The binder, an antibody Fv, covers a helical stretch and the neighbouring strands of an IraD/Gp25-like domain-containing protein from Sandaracinus amylolyticus. This surface is rich in arginine and lysine, interspersed with polar and aliphatic side chains.

Target: MMRRGLFDRLESGARQIGEAESIVAHLHALLNARGIVDLTDLVHTLPDGMRSVELTIKKAIESHEPRLAQVSVRHLPGDDALRLDFQVQARLAADPRRALRLRTWVRLPGRFRVD

Starting design: VH: DVQLQESGPSLVKPSQTLSLTCSVTGDSVALWAWSWIRKFPGNRLEYMGFVFDDENIHYNPSLKSRISITRDTSKNQYYLDLNSVTTEDTATYYCANDDLDYWGQGTLVTVSA VL: DIVLTQSPATLSVTPGNSVSLSCRASQSISDILHWYQQKSHESPRLLIKYASMLESGIPSRFSGSGSGTDFTLSINSVETEDFGMYFCQQEYSTLKTFGGGTKLEIK

Here is the predicted structure of the unmutated complex.
Amino acid sequence: MMRRGLFDRLESGARQIGEAESIVAHLHALLNARGIVDLTDLVHTLPDGMRSVELTIKKAIESHEPRLAQVSVRHLPGDDALRLDFQVQARLAADPRRALRLRTWVRLPGRFRVD
Amino acid sequence: DVQLQESGPSLVKPSQTLSLTCSVTGDSVALWAWSWIRKFPGNRLEYMGFVFDDENIHYNPSLKSRISITRDTSKNQYYLDLNSVTTEDTATYYCANDDLDYWGQGTLVTVSA
Amino acid sequence: DIVLTQSPATLSVTPGNSVSLSCRASQSISDILHWYQQKSHESPRLLIKYASMLESGIPSRFSGSGSGTDFTLSINSVETEDFGMYFCQQEYSTLKTFGGGTKLEIK
């Protein structure tokens, strides 16, 4: 079956890549795109500036992923001092009663992962 | 639209526990964070804390020994308990959502002997 | 704690004139400052997020500016419905704090 976008799935009713899978793939791309999320000045403020990091990620997602609304980003404690883990919750803009919950993390000074 | 409404006693005696309920419609308290804020006489606002889930709860340090914020997802409600109150806890108490863009109407709680 | 100092404490204005309200943070908070309006017997209403982003449904006569430590809420051509309390609020730290407020009243 050929992979299709969200509109194709809704119109055809055929099995397609899930909307959640498409969103996760896009979040992975946008969080790692040059100039979208810049934590350079914020990482030096940690731990006190953790809310600023959370809000920077939230703003990037809300600005570049229109299928999500009401994005919440919360830092999750972890054992690796060089890794920041975040829980992301959001509503689907097309159906606000549906929520997505996913995790993203970055290894400092590295790249984001989303799952 | 999300709606929040506070309920509970309007008068509490010193040394007792102040207990308030926030009833939420149009959203689920199982998701996102849910806040309590209070406004003292003289218009000073104080953020009291939030509940997000069992492992992500934050309290204002000035209240940490006295405050508890809990939720009941089956009733779609969340709660404030403030122990050992004094007259300085007299305030209007608000519940609010994560972004603080939806607030309840507020409930005045007076702490008086 | 991050302290927000609002000035003036009271601002008297004739409807139709423009005003600016100040909020100063005790440390840099980037642009992570929000503005609220509270009228008598009402709950706070969010006006502006992130110093300058006007919330949906808020009249365009409201605007915000600033970054770092100094922030301004501006109201062009004040209307009678605008009188009340105005609060700034920071979200830079996990502990959110509010300014002491500015009362906007009719002159």

Numbering is sequential along each chain; binder residues are marked VH or VL, and unmarked residues belong to the target. Initially, VL lies over the helix from Arg51 to Lys59, while VH mainly covers the strands around Arg74 and Gln89. All structures are computed, and every verdict on binding rests on a prediction, not a measurement.

## Round 1

VH His58Tyr and VL Ser30Arg/Thr94Tyr replace residues with no steady contacts, although VL Thr94 grazes Arg51. Predicted affinity rises sharply, and the variant becomes the incumbent. VL Tyr94 lies against Met50, Arg51 and Glu54, hydrogen-bonding to the last, and VL Arg30 reaches Leu42. VH Tyr58 finds no partner. The added coverage by VL probably outweighs the loss of hydrogen bonds from VH Trp32 to Gln70 and Gln89.

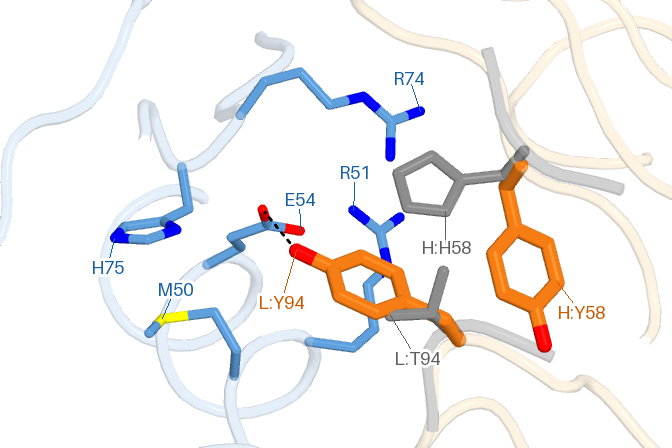
VL Thr94Tyr and VH His58Tyr near Met50, Arg51 and Glu54, with old side chains gray, new ones orange and target residues blue. Each close-up shows one of several predicted models, with close polar atoms joined by dashes; the text follows the consensus of the predictions, so the two can differ.

## Round 2

VL Ser52Lys/Tyr92Leu/Tyr94Ser alters a noncontacting serine, a tyrosine resting on the target's Ser52, and the newly gained tyrosine. The variant ranks far lower. It cannot be placed reliably on the target, so lost aromatic packing is only a plausible explanation.

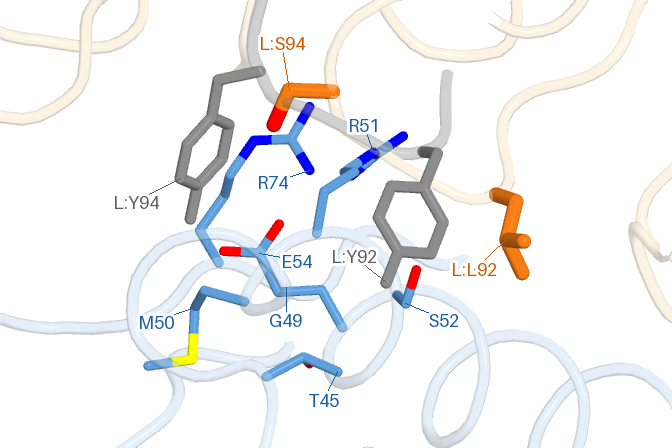
VL Tyr92Leu/Tyr94Ser beside Arg51, Ser52 and Glu54.

## Round 3

VH Leu31Phe changes a residue whose backbone bonds to Gln89, and VL Ile32Asp one that touches Ser52 and Leu55. The pair comes out ahead in the prediction and is kept. VH Phe31 meets Phe7, Gln89 and Arg101, and VH Trp32 recovers its hydrogen bonds. VL Asp32 still touches Leu55 while hydrogen-bonding to Ser52 and forming a salt bridge with Lys59. Broader packing and better charge pairing may both contribute.

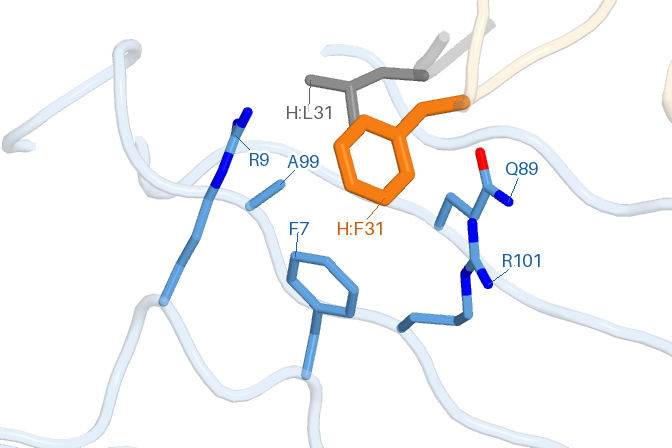
VH Leu31Phe among Phe7, Gln89 and Arg101.

## Round 4

VH Ser28Gln/Asn97Thr/Asp98Tyr accompanies VL Tyr94Arg. Of the old residues, VH Asp98 bonds to Ser72 and Arg74, VL Tyr94 engages the helix, and the others lack steady contacts. Predicted affinity falls steeply, with no dependable model of the complex. Removing an acid near Arg74 and adding positive charge near Arg51 could each be costly.

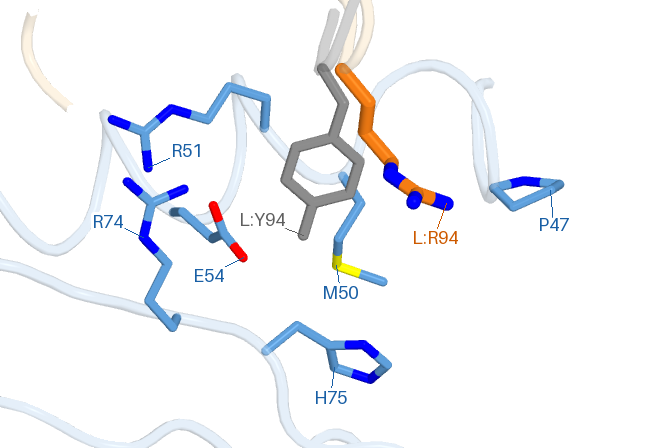
VL Tyr94Arg near Met50, Arg51 and Glu54, with the variant overlaid on the earlier design's pose.

## Round 5

VH Phe31Val/Phe52Tyr changes rings that share Gln89 as a partner, while VL Tyr50Ser/Tyr92Lys replaces one tyrosine on Leu55 and Lys59 and another on Gly49 and Ser52. The variant is predicted to bind more weakly. VH Tyr52 gains a hydrogen bond to Gln89, but the other new residues only skim the surface, suggesting that too much packing is lost.

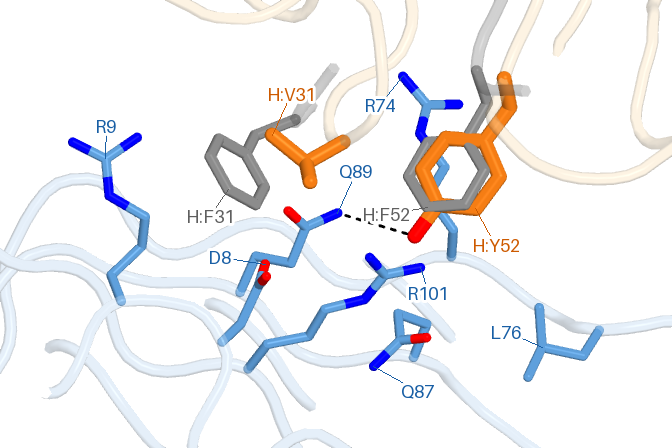
VH Phe31Val/Phe52Tyr with Arg74, Gln87, Gln89 and Arg101.

## Round 6

VH Asp98Trp and VL Tyr50Pro exchange the acid at Ser72 and Arg74 and the ring over Leu55 and Lys59. Predicted affinity is much lower. The binding geometry is unresolved, but tryptophan cannot form the salt bridge, and proline may distort its loop.

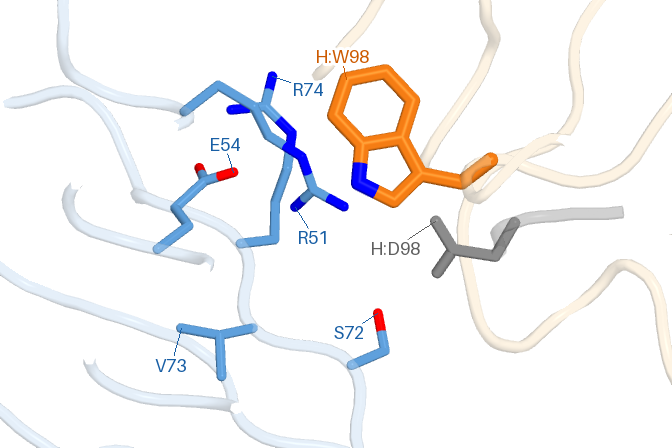
VH Asp98Trp beside Ser72 and Arg74.

## Round 7

VH Phe31Leu and VL Glu91Asp/Tyr94Thr undo the aromatic additions at Gln89 and Glu54 and shorten an acid that contacts Arg51 and Leu55. This combination comes out far behind in the prediction. VL Asp91 keeps the salt bridge to Arg51 but loses the packing, and both reverted residues make only glancing contact. Charge pairing alone appears insufficient.

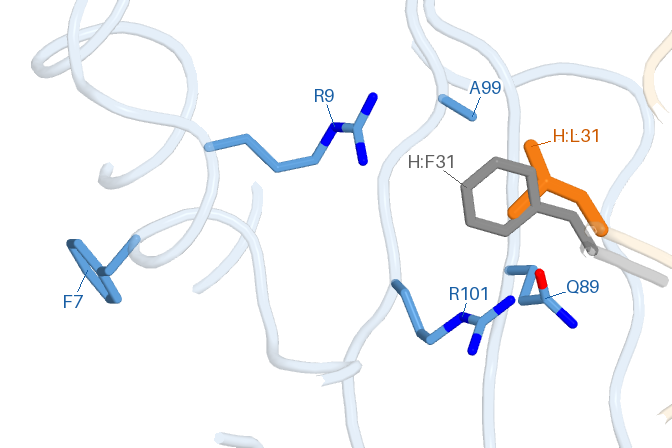
VH Phe31Leu near Gln89, Ala99 and Arg101.

## Round 8

VL Arg30Ser/Tyr94Thr removes an arginine that touches Leu42 and now hydrogen-bonds to Ser52 and Thr56, along with the tyrosine at Glu54. The design ranks much lower. VL Ser30 has no lasting contact, and VL Thr94 merely brushes Arg51. Because VH Tyr58 remains, the VL pair probably accounts for much of the gain in round 1.

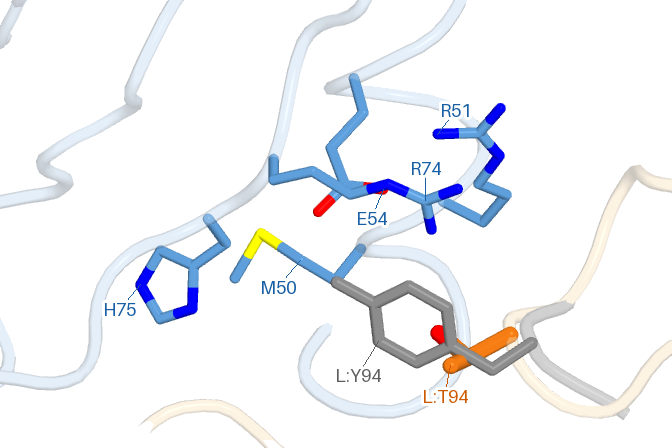
VL Tyr94Thr facing Met50, Arg51 and Glu54.

## Round 9

VL Tyr50His/Glu91Pro changes two neighbours of Leu55, which also contact Lys59 and Arg51, respectively. A large fall in predicted affinity follows. VL His50 retains Lys59, and VL Pro91 makes just a backbone hydrogen bond to Arg51. Losing the salt bridge and the packing around Leu55 is the likely cost.

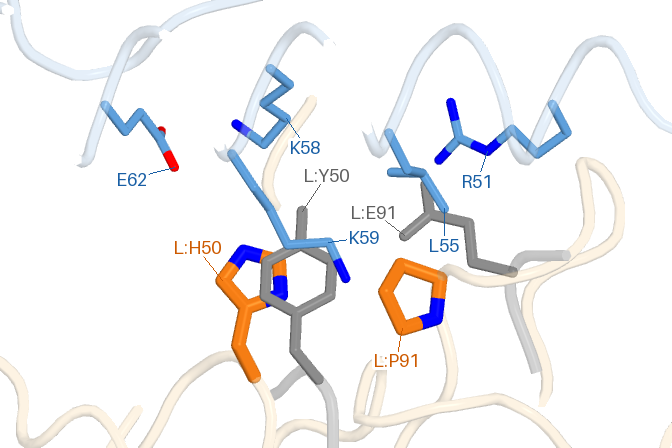
VL Tyr50His/Glu91Pro around Arg51, Leu55 and Lys59.

## Round 10

VL Arg30Gly/Glu91Tyr replaces the arginine bonded to Ser52 and Thr56 and the acid paired with Arg51. The variant is predicted to bind far more weakly. VL Gly30 loses contact, while VL Tyr91 rests against Arg51 and Leu55 and bonds to Arg51 through its backbone. That packing apparently cannot offset the missing salt bridge and arginine contacts.

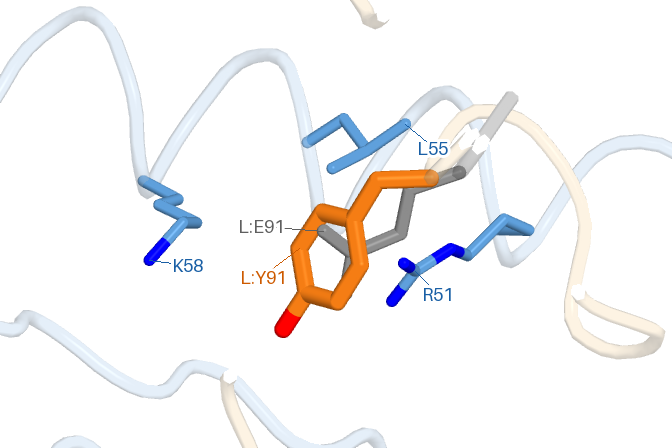
VL Glu91Tyr near Arg51 and Leu55, with the old binder overlaid on the new pose.

## Round 11

VH Gly26Lys/Phe50Glu alters residues that lightly touch Arg91 and Arg74, and VL Asp32Gln/Glu91Tyr neutralizes the partners of Lys59 and Arg51. Predicted affinity falls sharply. VH Lys26 makes no steady contact, and VH Glu50 forms a salt bridge with Arg74. Both VL replacements retain only Leu55, so the new charge pair seems a poor trade for those along the helix.

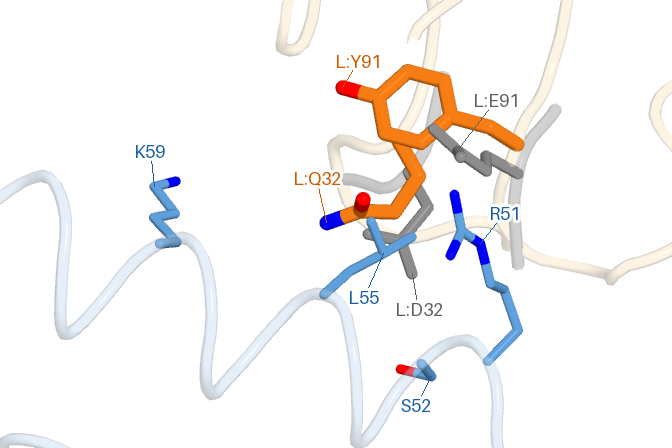
VL Asp32Gln/Glu91Tyr with Arg51, Leu55 and Lys59.

## Round 12

VH Asn56Ile/Ile57Thr is combined with VL Tyr92Ile/Ser93Thr. Beforehand, VH Asn56 bonds to the His75 backbone and VL Tyr92 covers Gly49 and Ser52; the others touch little or nothing. The variant ranks higher and becomes the incumbent. VH Ile56 settles against Pro77, and VL Ile92 holds Ser52 through backbone hydrogen bonds, while the threonines add no contacts. Nonpolar packing at Pro77 may help, but VH Asp99 loses its salt bridge to Lys58, and the contacts do not clearly explain the gain.

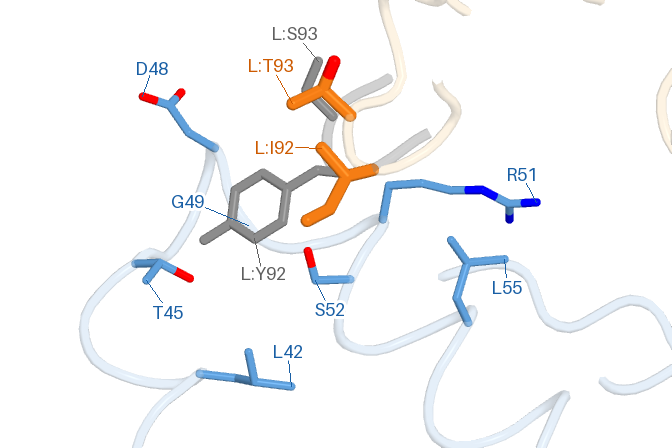
VL Tyr92Ile/Ser93Thr near Asp48, Gly49, Arg51 and Ser52.

## Round 13

VH Phe31Leu/Ile56Asn and VL Ile92Leu/Tyr94Ser change residues at Arg101, Pro77, Ser52 and Glu54, respectively. Predicted affinity is far lower. VH Leu31 keeps only Gln89 and the others make marginal contact, which points to a cumulative loss across both chains.

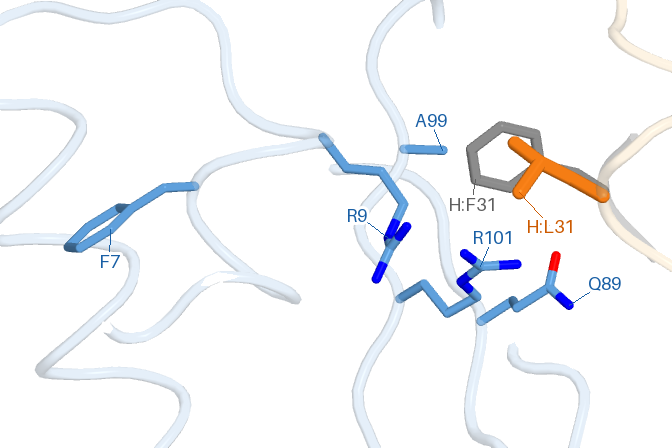
VH Phe31Leu beside Gln89, Ala99 and Arg101.

## Round 14

VH Phe52Tyr adds a hydroxyl to the ring against Arg74 and Gln87, and VL Asp32Gly removes the side chain at Leu55 and Lys59. The pair comes out behind in the prediction. VH Tyr52 hydrogen-bonds to Gln87 and Gln89, but VL Gly32 has no stable partner. The lost helix contacts may outweigh the new bonds.

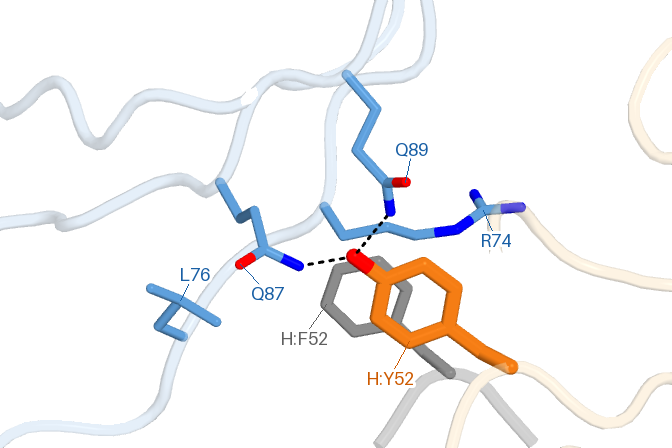
VH Phe52Tyr among Arg74, Gln87 and Gln89.

## Round 15

VL Asp32His/Tyr94Phe removes an acid paired with Lys59 and the hydroxyl from the ring bonded to Glu54. The variant ranks far lower, and its placement is uncertain. Either polar interaction could matter, as could poor accommodation of the histidine.

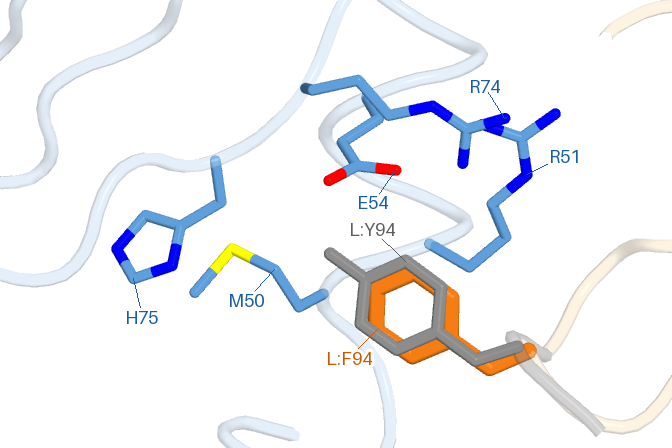
VL Tyr94Phe next to Met50, Arg51 and Glu54.

## The resulting design

The round 12 variant is best overall and is predicted to bind far more tightly than the start, with a confidently modelled interface. It carries VH Leu31Phe/Asn56Ile/Ile57Thr/His58Tyr and VL Ser30Arg/Ile32Asp/Tyr92Ile/Ser93Thr/Thr94Tyr.

Final design: VH: DVQLQESGPSLVKPSQTLSLTCSVTGDSVAFWAWSWIRKFPGNRLEYMGFVFDDEITYYNPSLKSRISITRDTSKNQYYLDLNSVTTEDTATYYCANDDLDYWGQGTLVTVSA VL: DIVLTQSPATLSVTPGNSVSLSCRASQSIRDDLHWYQQKSHESPRLLIKYASMLESGIPSRFSGSGSGTDFTLSINSVETEDFGMYFCQQEITYLKTFGGGTKLEIK

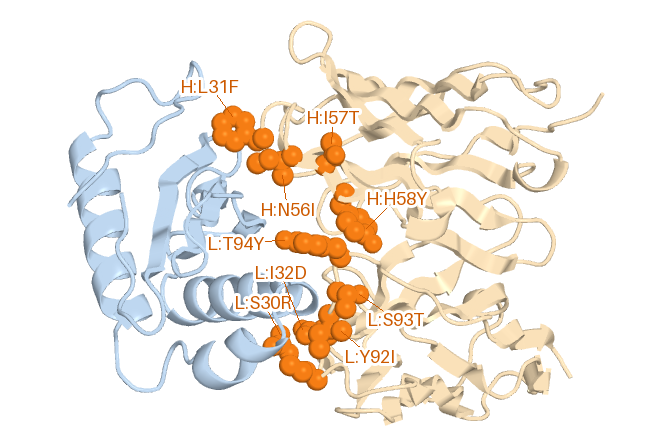
The final complex, with the target pale blue, the binder pale orange and side chains that differ from the start as orange spheres.

## What the predictions favor

Because every round combines changes, preferences at single positions are inferences. Along the helix, the predictions favor tyrosine at VL 94 against Met50, Arg51 and Glu54, glutamate at VL 91 for Arg51, and aspartate at VL 32 for Lys59, with both acids also touching Leu55. VL Arg30 and VL Tyr50 extend this patch, while VL 92 can contribute through its backbone.

On the strands, they favor aromatic rings at VH 31 and VH 52 and aspartate at VH 98 for Ser72 and Arg74, perhaps with a nonpolar residue at VH 56 for nearby Pro77. VH Asp27, VH Trp32 and VL Asp31 also support the interface but are never varied.

The predictions disfavor combinations that shrink the contacting side chains at VH 31 or VL 30, 50 and 94, or that remove the acids facing Arg51, Lys59 and Arg74, even when new polar bonds form elsewhere.